Interviewer: The target is a bacterial CENP-V/GFA domain-containing protein: MSVTTAPFACTYDDGTTGALTEGLEGLNGKRVTQCALSRICGSCGRPLGRPIAFVGSGAEVARNAFHFPPLHLACAEQVVQQVATWQLVTTAGFEFVRPAKQDIDRRPTFEPNSLL

The starting nanobody is: QVQLQESGGGLVQAGGSLRLSCAASGTLDNVLLMGWYRQAPGKEREFVATIWEDGDTLYADSVKGRFTISRDNAKNTVYLQMNSLKPEDTAVYYCAVHMLRGPDSNEIPAYWGQGTQVTVSS

Computed backbone of the complex, before any changes:
Amino acid sequence: MSVTTAPFACTYDDGTTGALTEGLEGLNGKRVTQCALSRICGSCGRPLGRPIAFVGSGAEVARNAFHFPPLHLACAEQVVQQVATWQLVTTAGFEFVRPAKQDIDRRPTFEPNSLL
Amino acid sequence: QVQLQESGGGLVQAGGSLRLSCAASGTLDNVLLMGWYRQAPGKEREFVATIWEDGDTLYADSVKGRFTISRDNAKNTVYLQMNSLKPEDTAVYYCAVHMLRGPDSNEIPAYWGQGTQVTVSS
């Protein structure tokens, strides 16, 4: 029944898509940064509203640091089901965090700062 | 520190064209992304088109195929060619530049122009 469309953050300029997996290997780093800077949804690519949602593993929730970019709540409800271990949180705002030079994980994260 | 000046807005009939320009001046080290956003009355500001430092572009679905973003690096100017304009394109159009503050900074401040009005009549 469901046809899974790749999230905006997993799309590439050449028309290919990355798989949405727990390891997040399919994320396009430019699209993730674009979502932060342009305040657009990582799933549908349209402007964010309120509330903002994040999805991620239990470890990401516990650390309050997500790799997947911000989402509309309705988009997050669809995306969270793509990876069995993921959880969903909602927030009024977030901080976009670039990795420090010495970090092992060189990918940026999003830190919700007004959890609902 | 960075100043942005938009120009090219105005009144045009549906189906017409306009070309917006955004000239950037000041300290323009480490530009990541330049682009256009718009705000219609009663709506939030929305993404329209952006261009990365390396030339990669992205367009909102509503303008894809009708609008073209380009830049002239020698003049630090970004352009938005708007064709096949519709009344729904009526908005104040804002230019924005996103820059790294420094090589080790985790901040990417944005600088905004004052906006230029585009009005598309039926």

Every structure and binding change discussed here is a computational prediction, not an observation.

Take W52S, numbering sequentially along each chain. Binder Trp52 rests against target Lys30, Thr33 and Gln34, and hydrogen-bonds to Gln34. True or false: this variant would be predicted to outperform its parent, the best design so far.

Designer: False, it is predicted to do far worse, and no reliable binding arrangement emerges. Serine probably cannot replace the broad surface the indole lays against this helix.

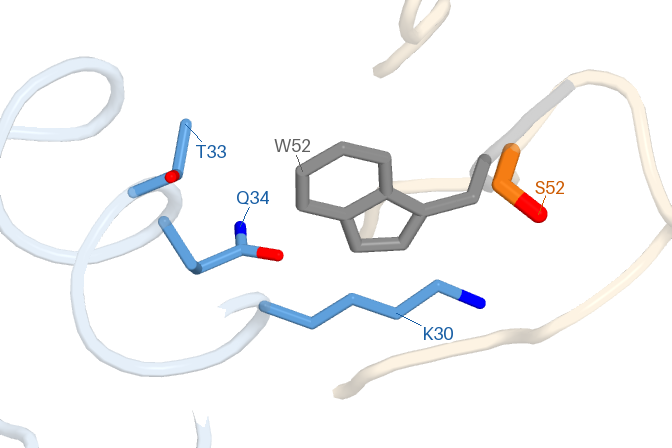
W52S is overlaid on the parent's pose near target Lys30, Thr33 and Gln34, with the old side chain gray, the new one orange and target residues blue. Here and below, any dashes link polar atoms that lie close in one sampled model; the description keeps to bonds found in a majority of the models.

Interviewer: Binder Asp56 forms a salt bridge with target Lys30 but lies near like-charged Asp13, while binder Ser105 has a backbone hydrogen bond with target Arg98. Can D56W+S105Y out-bind the parent?

Designer: No, it is predicted to fall far short, without a dependable pose. The lost charge pair or the added bulk could be responsible.

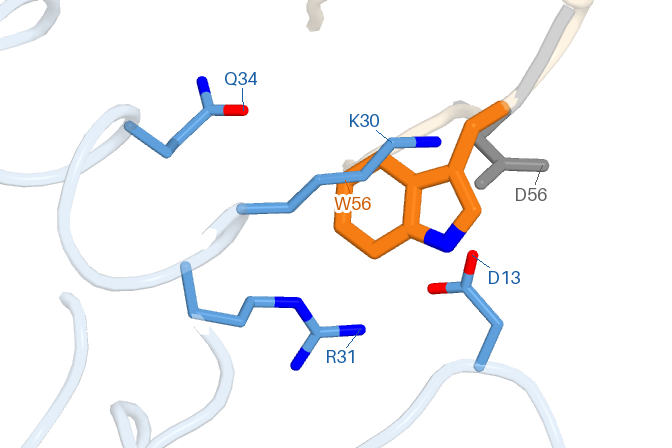
D56W is overlaid on the parent's pose near target Asp13, Lys30, Arg31 and Gln34.

Interviewer: Binder Thr50, in CDR2, hydrogen-bonds to target Gln34. Is T50F likely to gain or lose affinity?

Designer: It is predicted to gain, and becomes the parent. Phe50 lies against target Gln34 and Leu37, suggesting that covering this partly hydrophobic patch outweighs the hydrogen bond. The binder shifts, bringing its Leu32 onto target Pro99 and taking its Tyr37 off target Ser38.

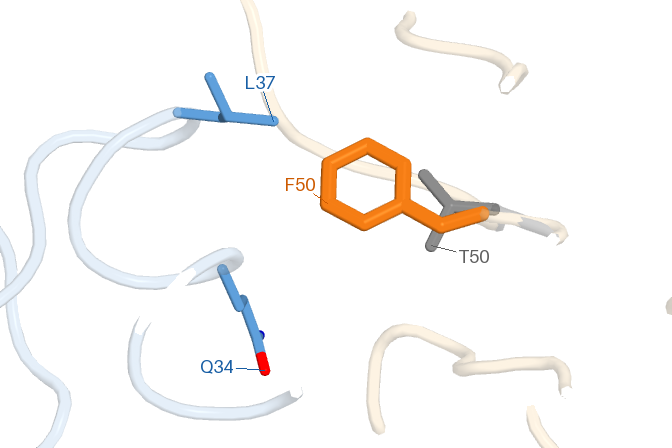
T50F is shown with target Gln34 and Leu37, the old binder overlaid on the new pose.

Interviewer: In CDR3, binder His98 contacts target Leu37, and binder Met99 has a backbone hydrogen bond with target Arg98. Is H98Y+M99E a stronger binder than the parent?

Designer: No, it is predicted to be much weaker. With no trustworthy pose, there are no contacts to explain why.

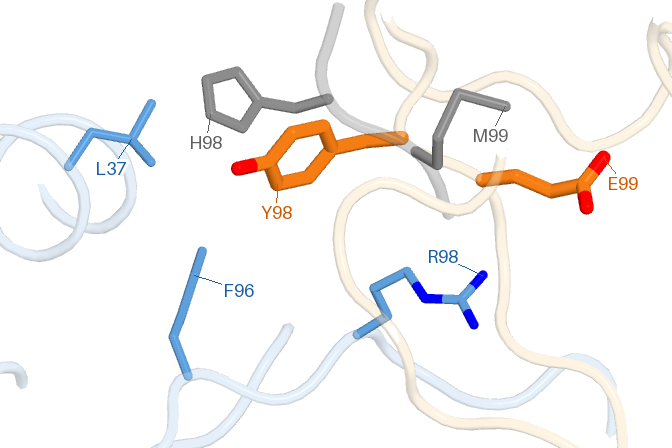
H98Y+M99E is shown with target Leu37, Phe96 and Arg98.

Interviewer: Binder Trp52 now touches target Lys30 and Thr33, and binder Met99 bonds to target Arg98. Binder Arg101 engages target Arg98 through Ala100 and pairs with Asp103. True or false: W52F+M99L+R101Y would cost some binding.

Designer: True, a large loss is predicted. In a shifted pose, Phe52 keeps only target Lys30, Leu99 grazes target Arg98, and Tyr101 meets target Pro99, Ala100, Lys101 and Arg106. That packing may not repay the smaller ring at 52 and the lost polar bonds.

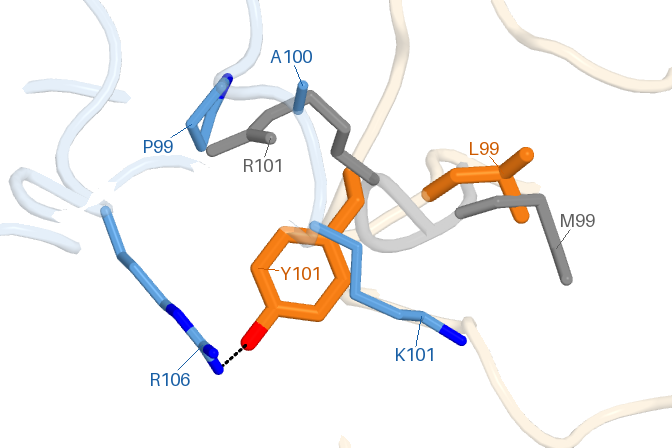
R101Y+M99L is shown with target Pro99, Ala100, Lys101 and Arg106, the old binder overlaid on the new pose.

Interviewer: H98Y alone replaces the binder histidine beside target Leu37. True or false: it would outperform the parent.

Designer: False, it is predicted to underperform. Tyr98 still meets target Leu37, but the binder moves, regaining its Tyr37 contact with target Ser38 while its Asp29 and Leu32 leave target Lys101 and Pro99. That trade may be unfavorable.

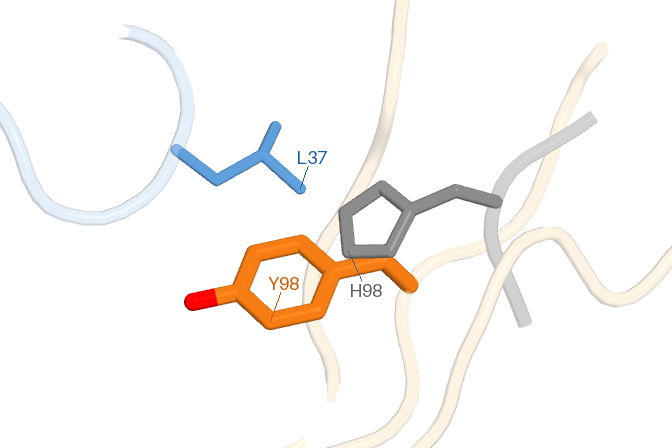
H98Y is shown with target Leu37.

Interviewer: Binder Phe50 covers target Gln34 and Leu37, and binder Thr57 brushes target Asp13 and Lys30. Binder Leu100 touches target Pro99 and Lys101, with a backbone bond to Arg98. Can F50W+T57Q+L100M out-bind the parent?

Designer: No, it falls short in the prediction. Trp50 keeps the same partners, Gln57 has no lasting contact, and Met100 moves onto target Phe96, Val97, Arg98 and Pro108. The accompanying shift breaks contacts elsewhere, which may explain the loss, but no single change is isolated.

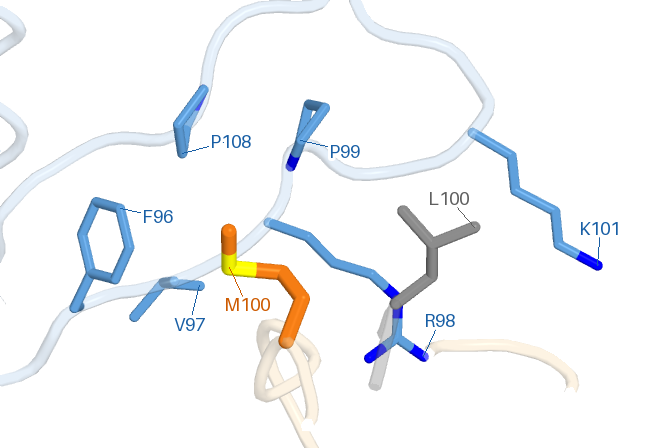
L100M is shown with target Phe96, Val97, Arg98, Pro99, Lys101 and Pro108.

Interviewer: Binder Leu33, in CDR1, sits against target Leu37. Is L33F likely to gain or lose affinity?

Designer: It is predicted to lose heavily, leaving no convincing pose. Phenylalanine is also hydrophobic, so the likely problem is shape: a rigid ring may not fit where leucine does.

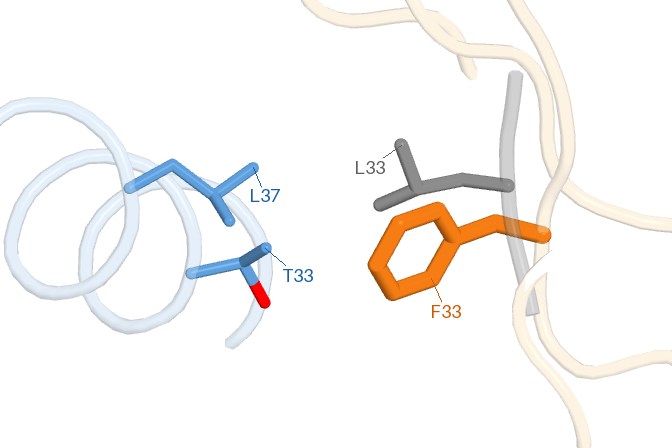
L33F is shown with target Thr33 and Leu37.

Interviewer: Binder Leu32 touches target Pro99, and binder Leu58 lies along target Lys30 and Gln34. Is L32I+L58V a stronger binder than the parent?

Designer: No, it is modelled as far weaker and cannot be placed reliably. Both replacements branch closer to the backbone, and valine is shorter, so either could spoil a close fit.

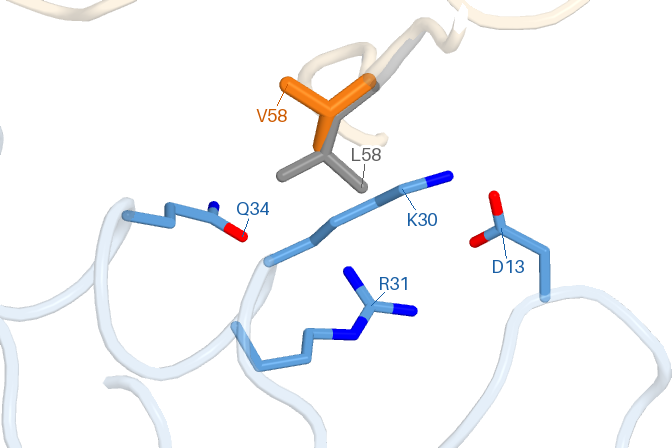
L58V is overlaid on the parent's pose near target Asp13, Lys30, Arg31 and Gln34.

Interviewer: Binder Leu33 and His98 both contact target Leu37. True or false: L33Y+H98M would cost some binding.

Designer: True, predicted binding drops sharply, with no settled pose. Given L33F, the ring at 33 is a reasonable suspect, although Met98 may contribute.

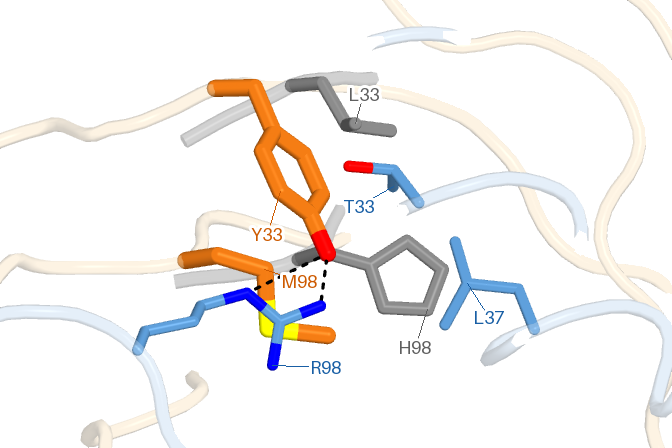
L33Y+H98M is shown with target Thr33, Leu37 and Arg98.

Interviewer: Binder Thr57 skims target Asp13 and Lys30, while binder Leu100 and Arg101 hold the target stretch from Arg98 to Asp103. True or false: T57K+L100D+R101S would outperform the parent.

Designer: False, it is expected to underperform. As the pose shifts, Asp100 gains a salt bridge to target Arg98, but Ser101 has no stable partner and Lys57 hardly reaches target Asp13. The new charge pairing probably cannot replace the lost packing and hydrogen bonds.

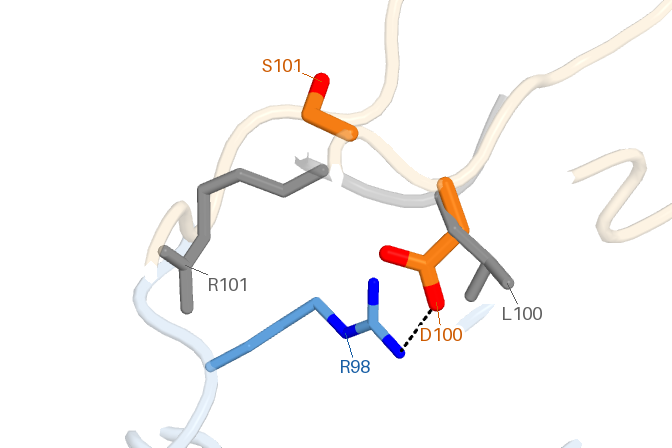
R101S+L100D is shown with target Arg98, the old binder overlaid on the new pose.

Interviewer: Binder Asp29 has a backbone hydrogen bond with target Lys101, binder Thr57 grazes target Asp13 and Lys30, and binder Pro109 rests on target Arg98. Can D29R+T57S+P109V out-bind the parent?

Designer: No, it is computed to fall far short, without a credible pose. Arginine near target Lys101 might be repelled, or losing proline might loosen CDR3, but both are conjectures.

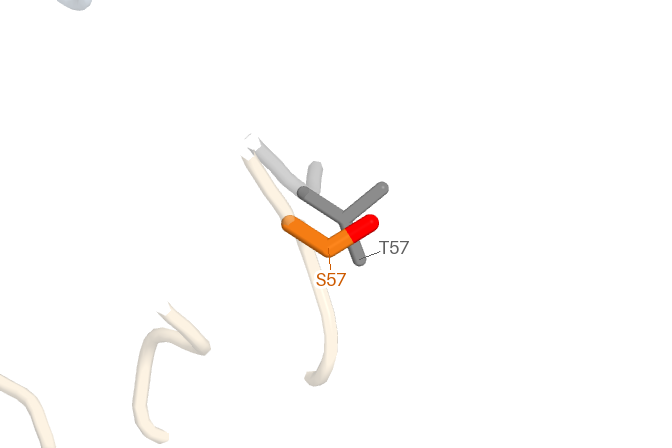
T57S is shown with no target residue close enough to draw.

Interviewer: Binder His98 touches target Leu37, and binder Leu100 contacts target Arg98, Pro99 and Lys101. Is H98Y+L100F likely to gain or lose affinity?

Designer: A gain is predicted, and both changes carry forward. Tyr98 reaches target Leu37, Phe96 and Arg98. Phe100 keeps the backbone bond to target Arg98 and spreads over Pro99, Ala100, Lys101 and Arg106, while binder Glu53 gains a salt bridge to that Arg106. Since H98Y alone loses ground, L100F makes the difference here, probably through broader packing. Whether it would help without Tyr98 is untested.

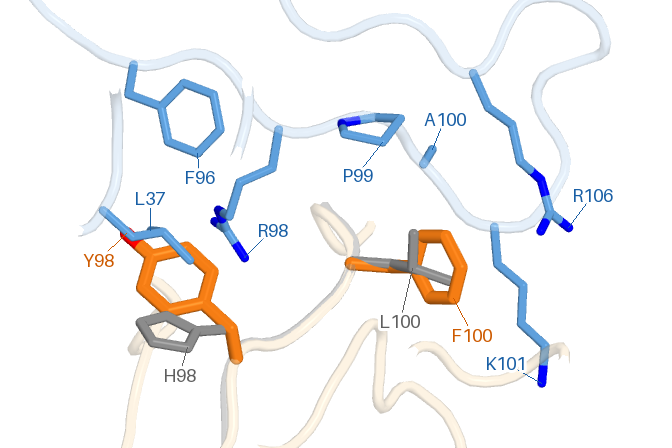
L100F+H98Y is shown with target Leu37, Phe96, Arg98 through Lys101, and Arg106.

Interviewer: Binder Tyr59 makes only glancing contact with target Arg31. Is Y59F a stronger binder than the new parent?

Designer: No, it is predicted to be about equivalent, so the parent stays. Phe59 is just as peripheral, suggesting the hydroxyl contributes little.

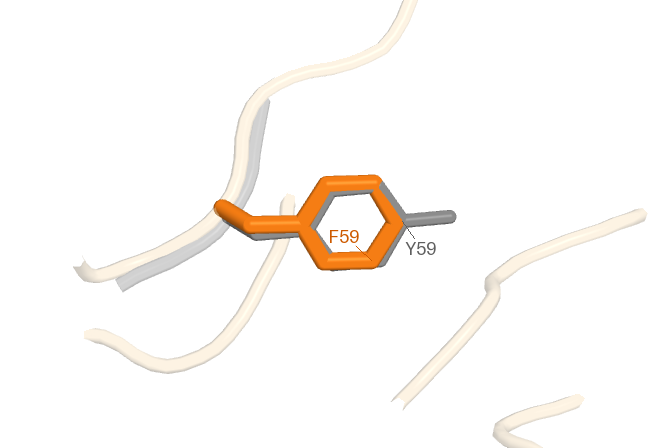
Y59F is shown with no target residue near enough to draw.

Interviewer: Binder Leu33 and Tyr98 share target Leu37, and binder Tyr98 and Phe100 cover the region around target Arg98. True or false: L33H+Y98E+F100N would cost some binding.

Designer: True, the predicted loss is large, and no clear pose remains. Polar or charged replacements probably strip away the nonpolar packing these patches favor.

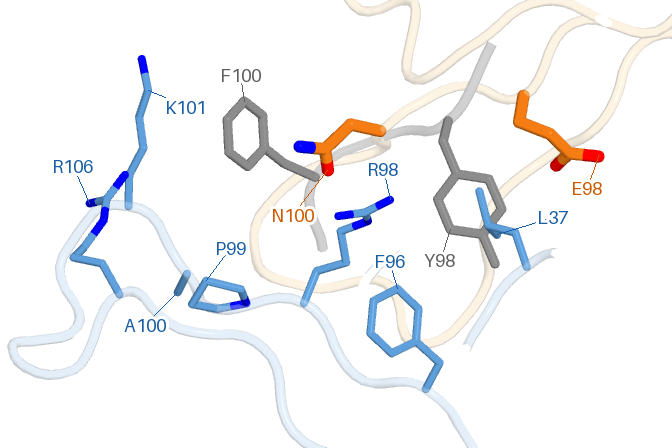
F100N+Y98E is shown with target Leu37, Phe96, Arg98 through Lys101, and Arg106.

Interviewer: Binder Tyr59 brushes target Arg31, binder Phe100 spans target Arg98 through Lys101 and Arg106, and binder Pro109 touches target Arg98. True or false: Y59F+F100Y+P109I would outperform the parent.

Designer: True, it is predicted to bind better, and all three changes are kept. In a shifted pose, Phe59 makes a backbone hydrogen bond with target Arg31, Tyr100 lies against target Arg98, and Ile109 has no persistent contact. Binder Leu32 reaches target Leu37, and binder Gly102 gains a backbone bond to target Arg98, though other bonds break. The benefit may come from this repositioning. Y59F alone ties, and the other two changes are not separated.

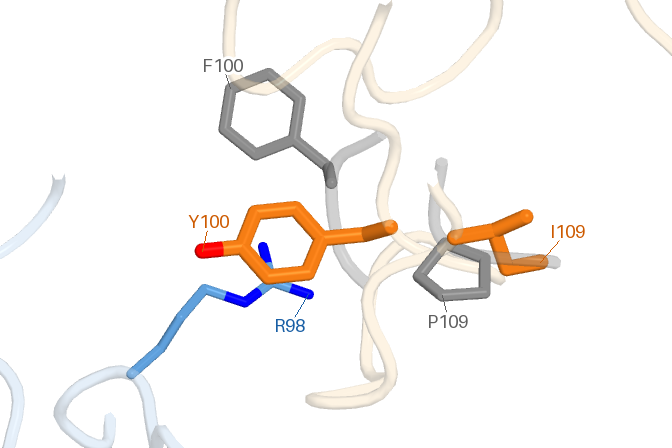
F100Y+P109I is shown with target Arg98, the old binder overlaid on the new pose.

Interviewer: Binder Trp52 still rests on target Lys30 and Thr33. Can W52F out-bind this parent?

Designer: No, it is predicted to fall short. Phe52 keeps both partners and binder Asp54 pairs with target Lys30, but binder Thr57 and Asp61 lose their bonds to target Lys30 and Arg31. The larger indole may seat the neighboring residues better against the helix.

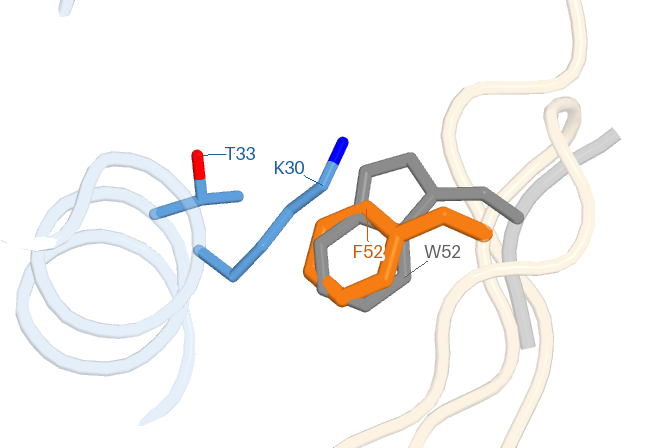
W52F is shown with target Lys30 and Thr33.

Interviewer: Binder Leu58 lies across target Lys30, Arg31 and Gln34, and binder Phe59 has its backbone bond with target Arg31. Is L58G+F59Y likely to gain or lose affinity?

Designer: A steep loss is predicted, with no reliable placement. Tyrosine and phenylalanine at 59 tie in an earlier parent, so the likelier cause is glycine, which removes the packing side chain and adds flexibility.

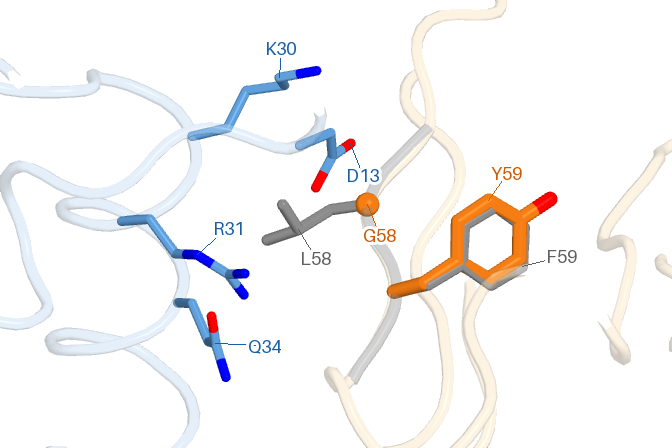
L58G+F59Y is overlaid on the parent's pose near target Asp13, Lys30, Arg31 and Gln34.

Interviewer: Binder Tyr98 and Tyr100 touch target Leu37 and Arg98, respectively. Binder Asn106 contacts target Val97 and hydrogen-bonds to the Arg98 backbone. Is Y98I+Y100W+N106Y a stronger binder than the parent?

Designer: No, it is predicted to be far weaker. Ile98 keeps target Leu37, Trp100 meets target Phe96 and Arg98, and Tyr106 touches target Val97, Arg98 and Ala100. However, the hydrogen bonds from binder positions 59 and 106 disappear, and binder Glu107 approaches like-charged target Glu95. Those costs may outweigh the added packing.

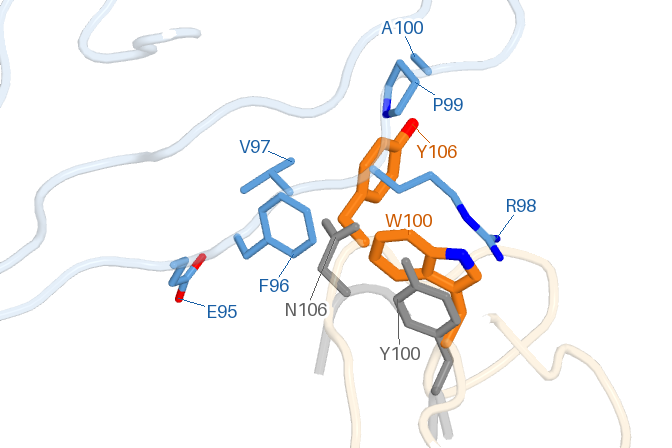
N106Y+Y100W is shown with target Glu95 through Ala100.

Interviewer: Which design is best overall?

Designer: The one carrying T50F+Y59F+H98Y+L100Y+P109I relative to the start. It has a confidently modelled interface and is predicted to bind far better than the starting nanobody.

Its sequence is: QVQLQESGGGLVQAGGSLRLSCAASGTLDNVLLMGWYRQAPGKEREFVAFIWEDGDTLFADSVKGRFTISRDNAKNTVYLQMNSLKPEDTAVYYCAVYMYRGPDSNEIIAYWGQGTQVTVSS

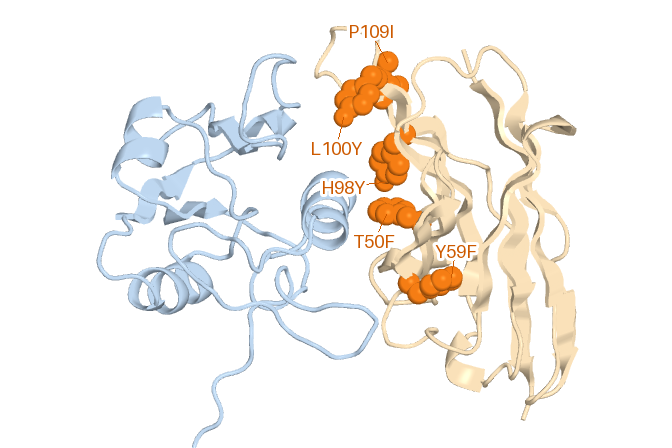
The whole final complex is shown with the target pale blue, the binder pale orange and side chains that differ from the start as orange spheres.

Interviewer: What does this target want from a binder?

Designer: The predictions favor nonpolar cover for target Leu37, supplied by binder Leu32, Leu33, Phe50, Tyr98 and Ile108. Phenylalanine at 50 is the clearest individual gain, while 33 appears to need leucine's shape.

Along the target helix from Lys30 to Gln34, they favor a large indole at binder 52 and leucine at 58. Binder Asp56 and Asp61 complement target Lys30 and Arg31, supported by backbone bonds at binder 57 and 59.

Around target Arg98, they favor aromatic residues at binder 98 and 100 together, with hydrogen bonds from the CDR3 backbone and binder Asn106. Context matters, since binder Tyr98 hurts alone yet belongs to an improved pair.

They argue against rings at binder 33 and smaller residues at 52. Less certainly, because those changes come in groups, they also disfavor shortening 58, placing acids at 98 through 100, and giving up the polar side chains of binder Arg101 or Asn106 for more bulk.